Mutating a nanobody against a DUF2493 domain-containing protein

The target is a DUF2493 domain-containing protein, or possibly one domain of it. The site spans a helix near its N-terminus and the loop and strand near its C-terminus.

Target sequence: MKVLVTGGRNYKNYAEVCRTLGQLYNQYGITLLIHGGADGADKLCDMWAKGVGVHTCRVDALWHHYDLAAGFKRNSVMLLLQPDLVVAFPGGSGTASMVQLAEKANLPIEKVL

Starting nanobody: QVQLQESGGGLVQAGGSLRLSCAASGRTFRIIAMGWFRQAPGKEREFVATISRITGSTYYTDSVKGRFTISRDNAKNTVYLQMNSLKPDDTAVYYCAAGITSTPGSSIESKYKYWGQGTQVTVSS

A model of the two together, with the target as the first chain:
């Protein structure tokens, strides 16, 4: 299973990251964890993946090139990797934008409280 | 294509209990959320409860919290609604619903693409 994660840059609940991703890993397996390289949820999920031996794919936003469009462009690139599931941790407008893109692409989405 | 089949409805006295079941069949591999809605005569259909296939996280409408419990059997592609301490106001047709997006804390009908035919629950005083 290829899993795309998103969430807030201030998200700090590592216990919830471990519970959610651990359940997916044990039940389905995770071959690739995809994230946007931001602080908060992305960093916690990357740390979890490296701790349990799951490969990560980080897609950075190119702020210097695309300015205000950089986040949206990066999120669209992550969808080109054809994730099987999107996991959304609590976050702000950037997280909501990623979820909207995933919904438009008709992808399965788990929203975490 | 996903088909949902409800069962377990019926007539019960106030204070009693019922357990509803909903079996999913077909192409269920992408289903993330399964849940229950209900429609009383002359009212709009309302959200009751939902459960995530992935995390098992549950969400309930306020009027059923503490009385109803949603659960899931992954091996059978089935969800259950245990309804305790039933009140006449719980009388409705109960619909099973399934979708590809979990719906934490919200009654968003449009997130549920697949629907059962409904099962009648009648709570007598």
């Amino acid at each position: 299973m290829k899993v795309l994660v998103t969430g807030g840059r201030n998200y700090k609940n590592y216990a919830e990251v471990c519970r959610t991703l651990g359940q997916l890993y044990n039940q389905y397996g995770i071959t690739l964890l995809i994230h946007g390289g931001a602080d908060g949820a992305d960093k916690l999920c990357d740390m979890w993946a490296k701790g349990v031996g799951v490969h990560t794919c980080r897609v950075d936003a190119l702020w210097h090139h695309y300015d205000l469009a950089a986040g949206f462009k990066r999120n669209s690139v992550m969808l080109l990797l054809q994730p099987d599931l999107v996991v959304a941790f609590p976050g702000g407008s950037g997280t909501a934008s990623m979820v909207q893109l995933a919904e438009k692409a008709n992808l399965p989405i788990e929203k975490v409280l | 294509q996903v088909q949902l089949q409800e069962s377990g409805g019926g007539l019960v006295q106030a204070g009693g209990s019922l357990r509803l079941s909903c079996a999913a069949s077909g192409r269920t591999f992408r289903i993330i959320a399964m849940g229950w809605f209900r429609q009383a005569p002359g009212k709009e259909r309302e959200f009751v409860a939902t459960i995530s296939r992935i995390t098992g996280s549950t969400y309930y409408t306020d009027s059923v919290k503490g009385r109803f419990t949603i659960s899931r059997d992954n091996a059978k592609n089935t969800v259950y609604l245990q309804m305790n301490s039933l009140k006449p106001d719980d009388t409705a047709v109960y619909y099973c619903a399934a979708g590809i997006t979990s719906t934490p804390g919200s009654s968003i009908e449009s997130k549920y693409k697949y629907w059962g035919q409904g099962t009648q629950v009648t709570v007598s005083s």

Numbering is sequential along each chain, with no antibody scheme. Mutations always belong to the nanobody, whose binding loops are CDR1, CDR2 and CDR3. All structures and outcomes here are predictions, untested by experiment. Each design is built on and compared with the working design, the best so far.

1. Ile32, in CDR1, packs against target Leu85, Pro108, Ile109 and Glu110. Would you expect Ile32 to Val to loosen the nanobody's hold?

Result: No, the predicted hold tightens, and this becomes the working design. Valine keeps every partner except Leu85. The smaller side chain may fit more easily, though the contacts alone do not explain the gain.

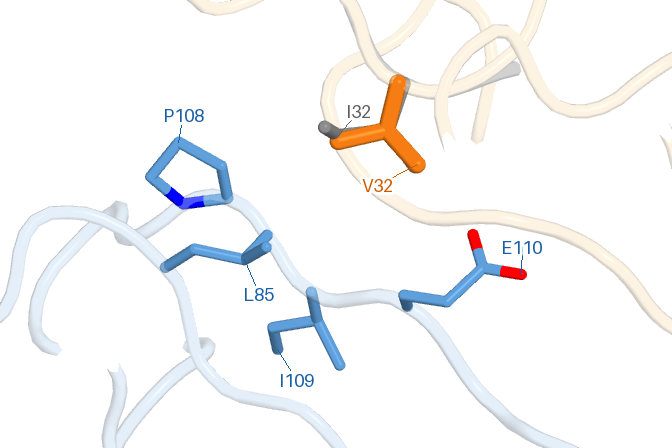
Ile32 to Val beside target Leu85, Pro108, Ile109 and Glu110, with the old side chain gray, the new one orange and target residues blue. Dashes in these pictures mark polar contacts in a single prediction; the discussion ignores those that don't recur across predictions.

2. In CDR2, Ser52 and Thr55 hydrogen-bond to target Glu110, while Thr101 in CDR3 packs against target Ile109 and Lys111. Does combining Ser52 to Glu, Thr55 to Arg and Thr101 to Ile help or hurt?

Result: It helps predicted binding greatly, and all three carry forward. Glu52 has no stable partner, Arg55 rests on target Leu113, and Ile101 packs against target Glu103 and Ile109. The nanobody shifts, bringing its Phe29 onto target Met1, Tyr28 and Asp84, while its Val32 leaves Pro108 and Ile109 and its Tyr59 leaves Leu113. The new seating may explain the gain, but no single mutation can be credited.

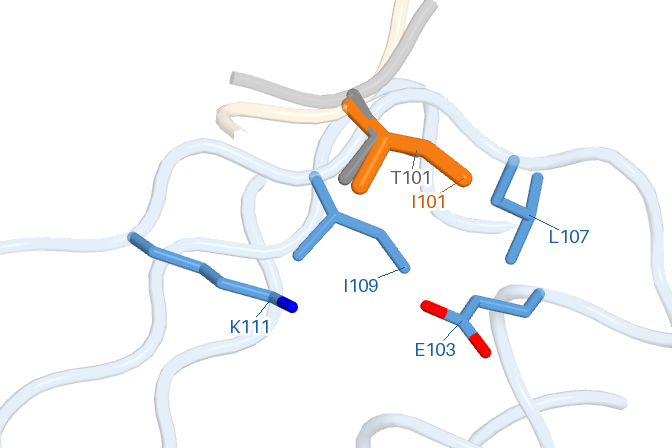
Thr101 to Ile beside target Glu103, Leu107, Ile109 and Lys111.

3. Phe29, in CDR1, now lies against target Met1, Tyr28 and Asp84. Would swapping Phe29 to Pro be an upgrade?

Result: No, a large predicted downgrade, with no reliable bound arrangement. Proline lacks the broad aromatic face and restricts the backbone, either of which could unseat the loop.

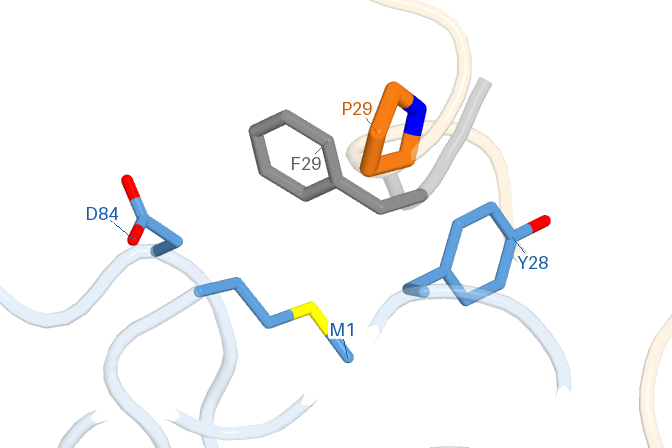
Phe29 to Pro beside target Met1, Tyr28 and Asp84.

4. How does Phe29 to Trp, at that same patch of target Met1, Tyr28 and Asp84, compare with the working design?

Result: It probably matches it in predicted binding and is not kept. Tryptophan touches the same three residues, suggesting room for a larger aromatic ring. The nanobody's Thr28 gains hydrogen bonds to target Tyr28, while its Ser102 loses one to Glu110.

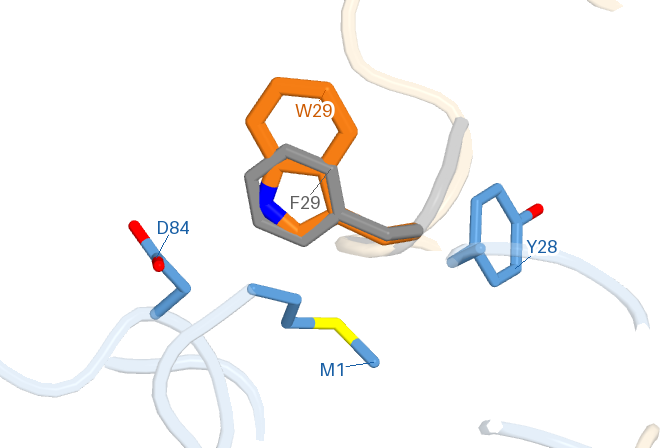
Phe29 to Trp beside target Met1, Tyr28 and Asp84.

5. Ile100, in CDR3, packs against target Asn106 and Pro108 and pairs backbone to backbone with Ile109. Is Ile100 to Gly likely to strengthen binding?

Result: No, it is predicted to weaken it sharply, leaving the nanobody's placement uncertain. Glycine can still form backbone hydrogen bonds, so the likely costs are lost packing and a floppier loop.

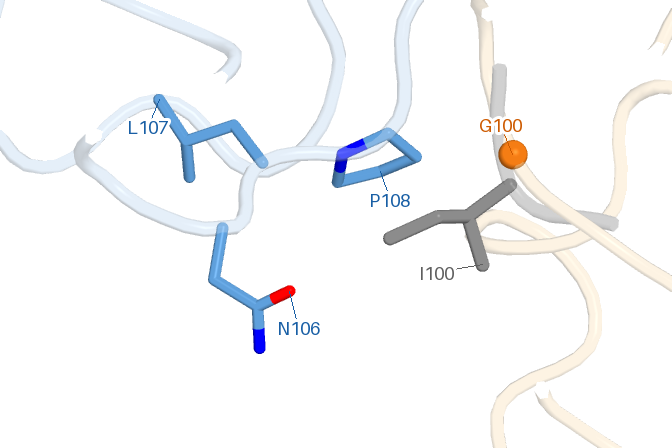
Ile100 to Gly, overlaid on the earlier pose, beside target Asn106, Leu107 and Pro108.

6. Ile54, in CDR2, packs against target Thr20, Gln23, Leu24 and Glu110, and its backbone hydrogen-bonds to Arg19. What does Ile54 to Pro mean for binding?

Result: Greatly reduced predicted binding, with no convincing complex. Proline probably reshapes the loop and cannot fill the space beside the target's helix as isoleucine does.

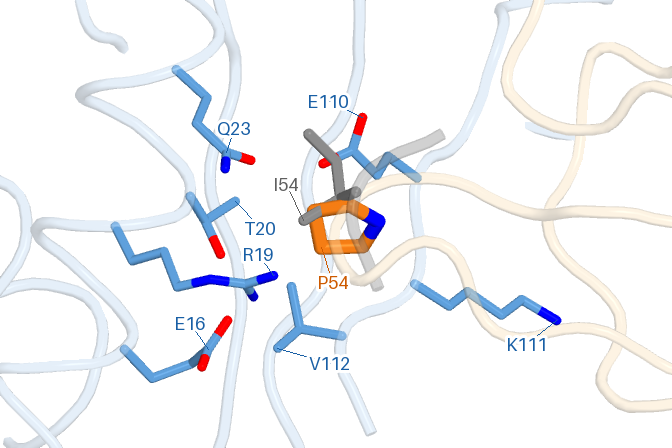
Ile54 to Pro beside target Arg19, Thr20, Gln23 and Glu110.

7. Arg55, in CDR2, rests on the target's last residue, Leu113. Would you expect Arg55 to Tyr to loosen the hold?

Result: Yes, the predicted hold loosens badly, and no dependable pose emerges. One lost packing contact hardly explains this. Arginine's flexibility or positive charge may suit the end of the target's chain better than a rigid ring does.

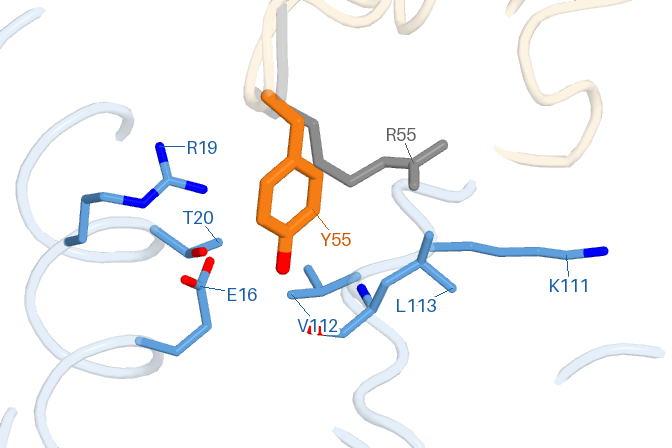
Arg55 to Tyr, overlaid on the earlier pose, beside target Glu16, Arg19 and Leu113.

8. Arg30, in CDR1, packs against target Pro108 and hydrogen-bonds to the backbone of Asn106. Does Arg30 to Met help or hurt?

Result: Neither, by prediction, so Arg30 stays. Methionine keeps the Pro108 packing without the hydrogen bond, suggesting that a long side chain suffices. Elsewhere, the backbones of nanobody Thr28 and Arg53 gain hydrogen bonds to target Tyr28 and Gln23, while Ile100 loses touch with target Asn106, and Ile101 with Glu103.

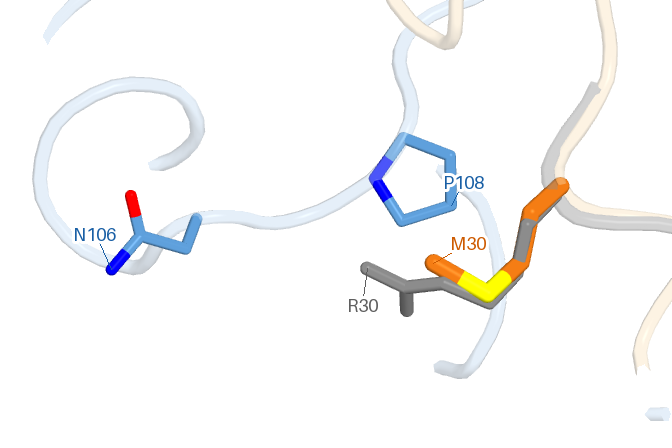
Arg30 to Met beside target Asn106 and Pro108.

9. The nanobody's Thr28 only grazes target Tyr28, its Phe29 covers Met1, Tyr28 and Asp84, and its Ile101 meets Glu103 and Ile109. Suppose Thr28 to Met, Phe29 to Leu and Ile101 to Gly go in together: is that an upgrade?

Result: No, a steep predicted downgrade, without a trustworthy docking position. Packing probably suffers in CDR1 and CDR3 at once, but the blame cannot be divided among the mutations.

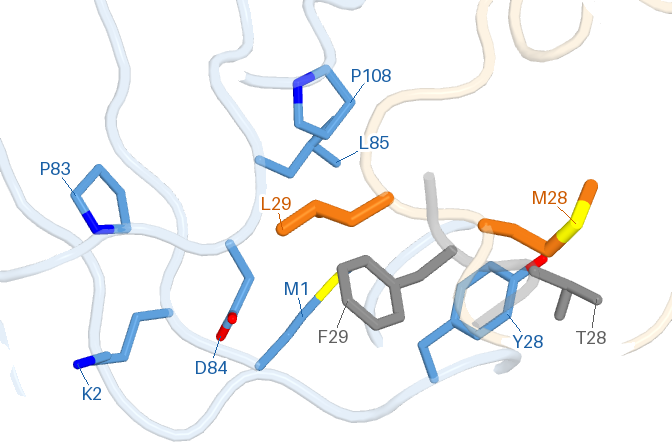
Phe29 to Leu and Thr28 to Met, overlaid on the earlier pose, beside target Met1, Tyr28 and Asp84.

10. Ile54 sits among target Arg19, Thr20, Gln23, Leu24 and Glu110. How does Ile54 to Tyr compare with the working design?

Result: It is predicted to underperform it by a wide margin, and its position on the target is unclear. The ring is probably too bulky for the space between the helix and Glu110.

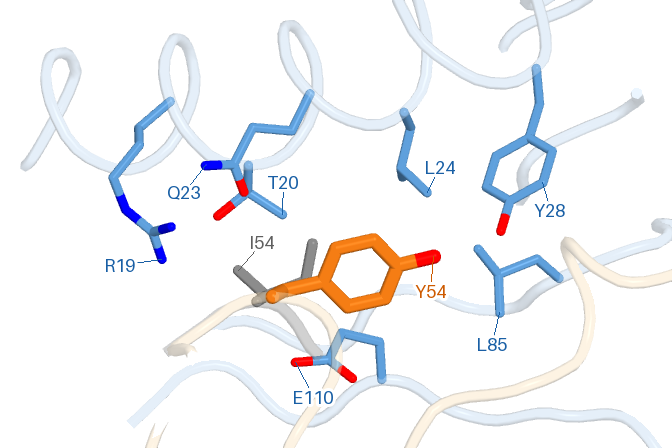
Ile54 to Tyr beside target Thr20, Gln23, Leu24 and Glu110.

11. In that same space between the target's helix and Glu110, is Ile54 to Leu likely to strengthen binding?

Result: No, it is predicted to be neutral, and Ile54 stays. Leucine keeps target Thr20, Leu24 and Glu110, though not Arg19 or Gln23. Nanobody Arg53 gains a hydrogen bond to target Tyr28, and Arg55 trades Leu113 for a salt bridge with target Glu16, close to the like-charged Arg19. A branched hydrophobic side chain of this size seems to be what fits.

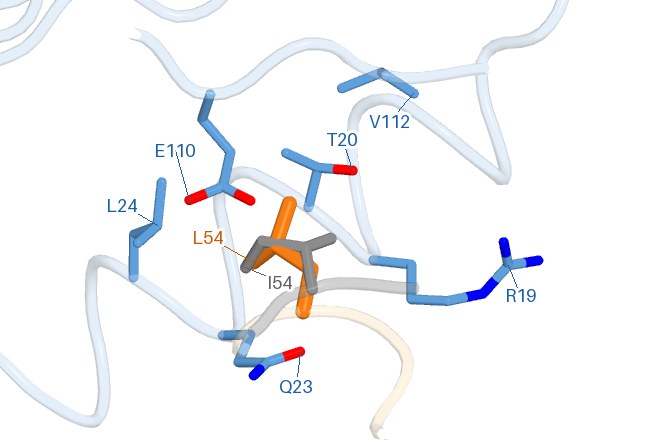
Ile54 to Leu beside target Thr20, Gln23, Leu24 and Glu110.

12. What does Phe29 to Gln, where the ring meets target Met1, Tyr28 and Asp84, mean for binding?

Result: Much reduced predicted binding. Glutamine finds no lasting contact. The nanobody also loses Arg53's salt bridge to target Glu110 and the hydrogen bonds from framework Asn74 and Asn77 to target Gln27 and Tyr28, while its Glu52 nears the like-charged Glu110. An aromatic ring here appears to steady the wider interface.

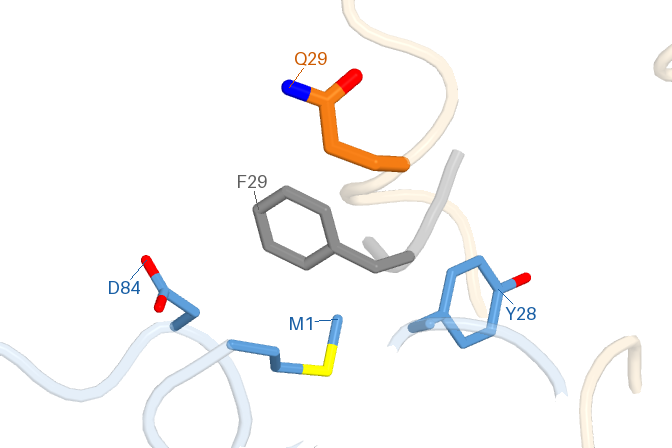
Phe29 to Gln beside target Met1, Tyr28 and Asp84.

13. Ser102, in CDR3, hydrogen-bonds to the backbone of target Ile109 and Lys111 and to Glu110, and packs against the latter two. Would you expect Ser102 to Thr to loosen the hold?

Result: No, the predicted hold tightens, and this becomes the working design. Threonine keeps the bonds to the target's backbone and the Lys111 packing but gives up Glu110, and nanobody Ile100 leaves target Asn106. No added contact explains the gain; threonine's preference for an extended backbone may steady the pairing with the target's strand.

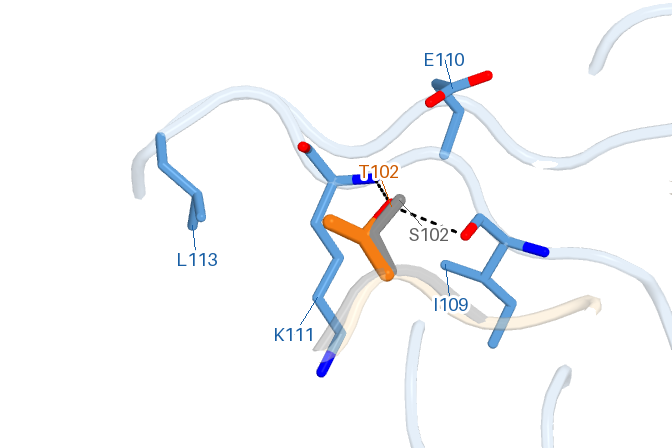
Ser102 to Thr beside target Ile109, Glu110, Lys111 and Leu113.

14. Arg53, in CDR2, forms a salt bridge with target Glu110 and a backbone hydrogen bond to Gln23. Arg55 touches target Leu113, and Thr102 binds Ile109 and Lys111. Does combining Arg53 to Leu, Arg55 to Tyr and Thr102 to Trp help or hurt?

Result: It hurts predicted binding severely, with no credible pose. Two positive charges and a small hydroxyl side chain disappear together. Arg55 to Tyr was already damaging alone, so the cost of losing the salt bridge is unknown.

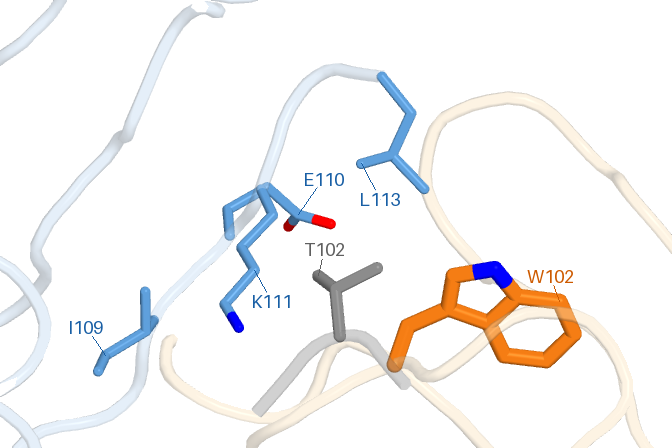
Thr102 to Trp, overlaid on the earlier pose, beside target Ile109, Glu110, Lys111 and Leu113.

15. With Thr102 in place, Ile54 still touches target Arg19, Thr20, Gln23, Leu24 and Glu110. Would swapping Ile54 to Tyr be an upgrade now?

Result: No, again a large predicted downgrade with no settled placement. The change in CDR3 presumably makes no extra room beside the helix.

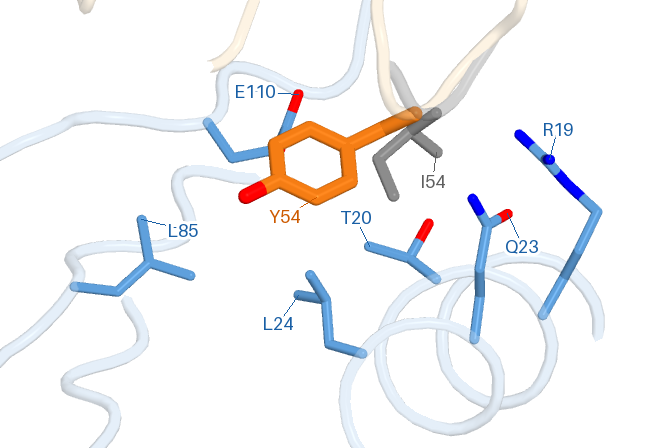
Ile54 to Tyr, overlaid on the earlier pose, beside target Thr20, Gln23, Leu24 and Glu110.

16. Thr102 hydrogen-bonds to the backbone of target Ile109 and Lys111 and packs against Lys111. How does Thr102 to Trp alone compare with the working design?

Result: It is predicted to fall far short. Tryptophan holds no consistent contact, nanobody Ile54 loses target Arg19 and Thr20, and Glu52 approaches the like-charged target Glu110. The large ring, lacking a hydroxyl, probably pushes CDR3 off the strand.

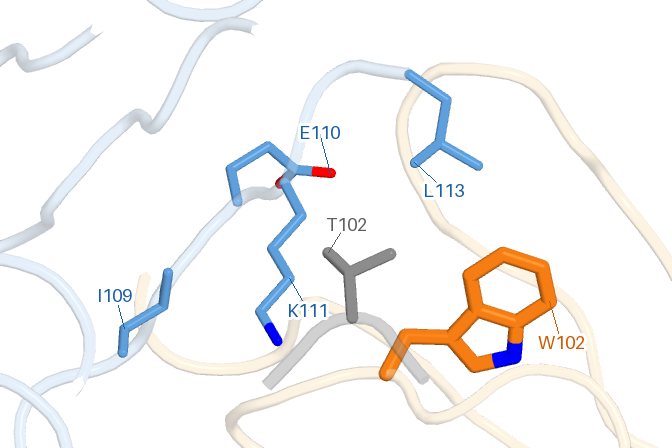
Thr102 to Trp beside target Ile109, Glu110, Lys111 and Leu113.

The best overall is design 13, carrying Ile32 to Val, Ser52 to Glu, Thr55 to Arg, Thr101 to Ile and Ser102 to Thr. Its interface is confidently modelled, and its predicted binding is far better than the starting nanobody's.

Final sequence: QVQLQESGGGLVQAGGSLRLSCAASGRTFRIVAMGWFRQAPGKEREFVATIERIRGSTYYTDSVKGRFTISRDNAKNTVYLQMNSLKPDDTAVYYCAAGIITTPGSSIESKYKYWGQGTQVTVSS

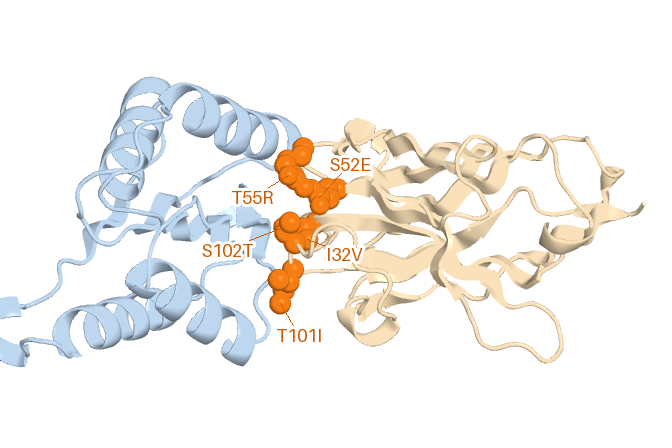
The final complex, with the target pale blue, the nanobody pale orange and side chains that differ from the start as orange spheres.

What does this target want from a binder? The predictions favor a CDR3 paired along the target's Ile109 to Lys111 strand, with isoleucine at 100 against Pro108 and a small hydroxyl side chain, preferably threonine, at 102. They favor an aromatic residue at 29 over target Met1, Tyr28 and Asp84, isoleucine or leucine at 54 beside target Thr20 and Leu24, and valine at 32. Arg53, Arg55 and Ile101 also contact the target in the best design, though their individual contributions are less certain, and position 30 accepts arginine or methionine. The predictions argue against proline or glutamine at 29, proline or tyrosine at 54, tyrosine at 55, glycine at 100 and tryptophan at 102.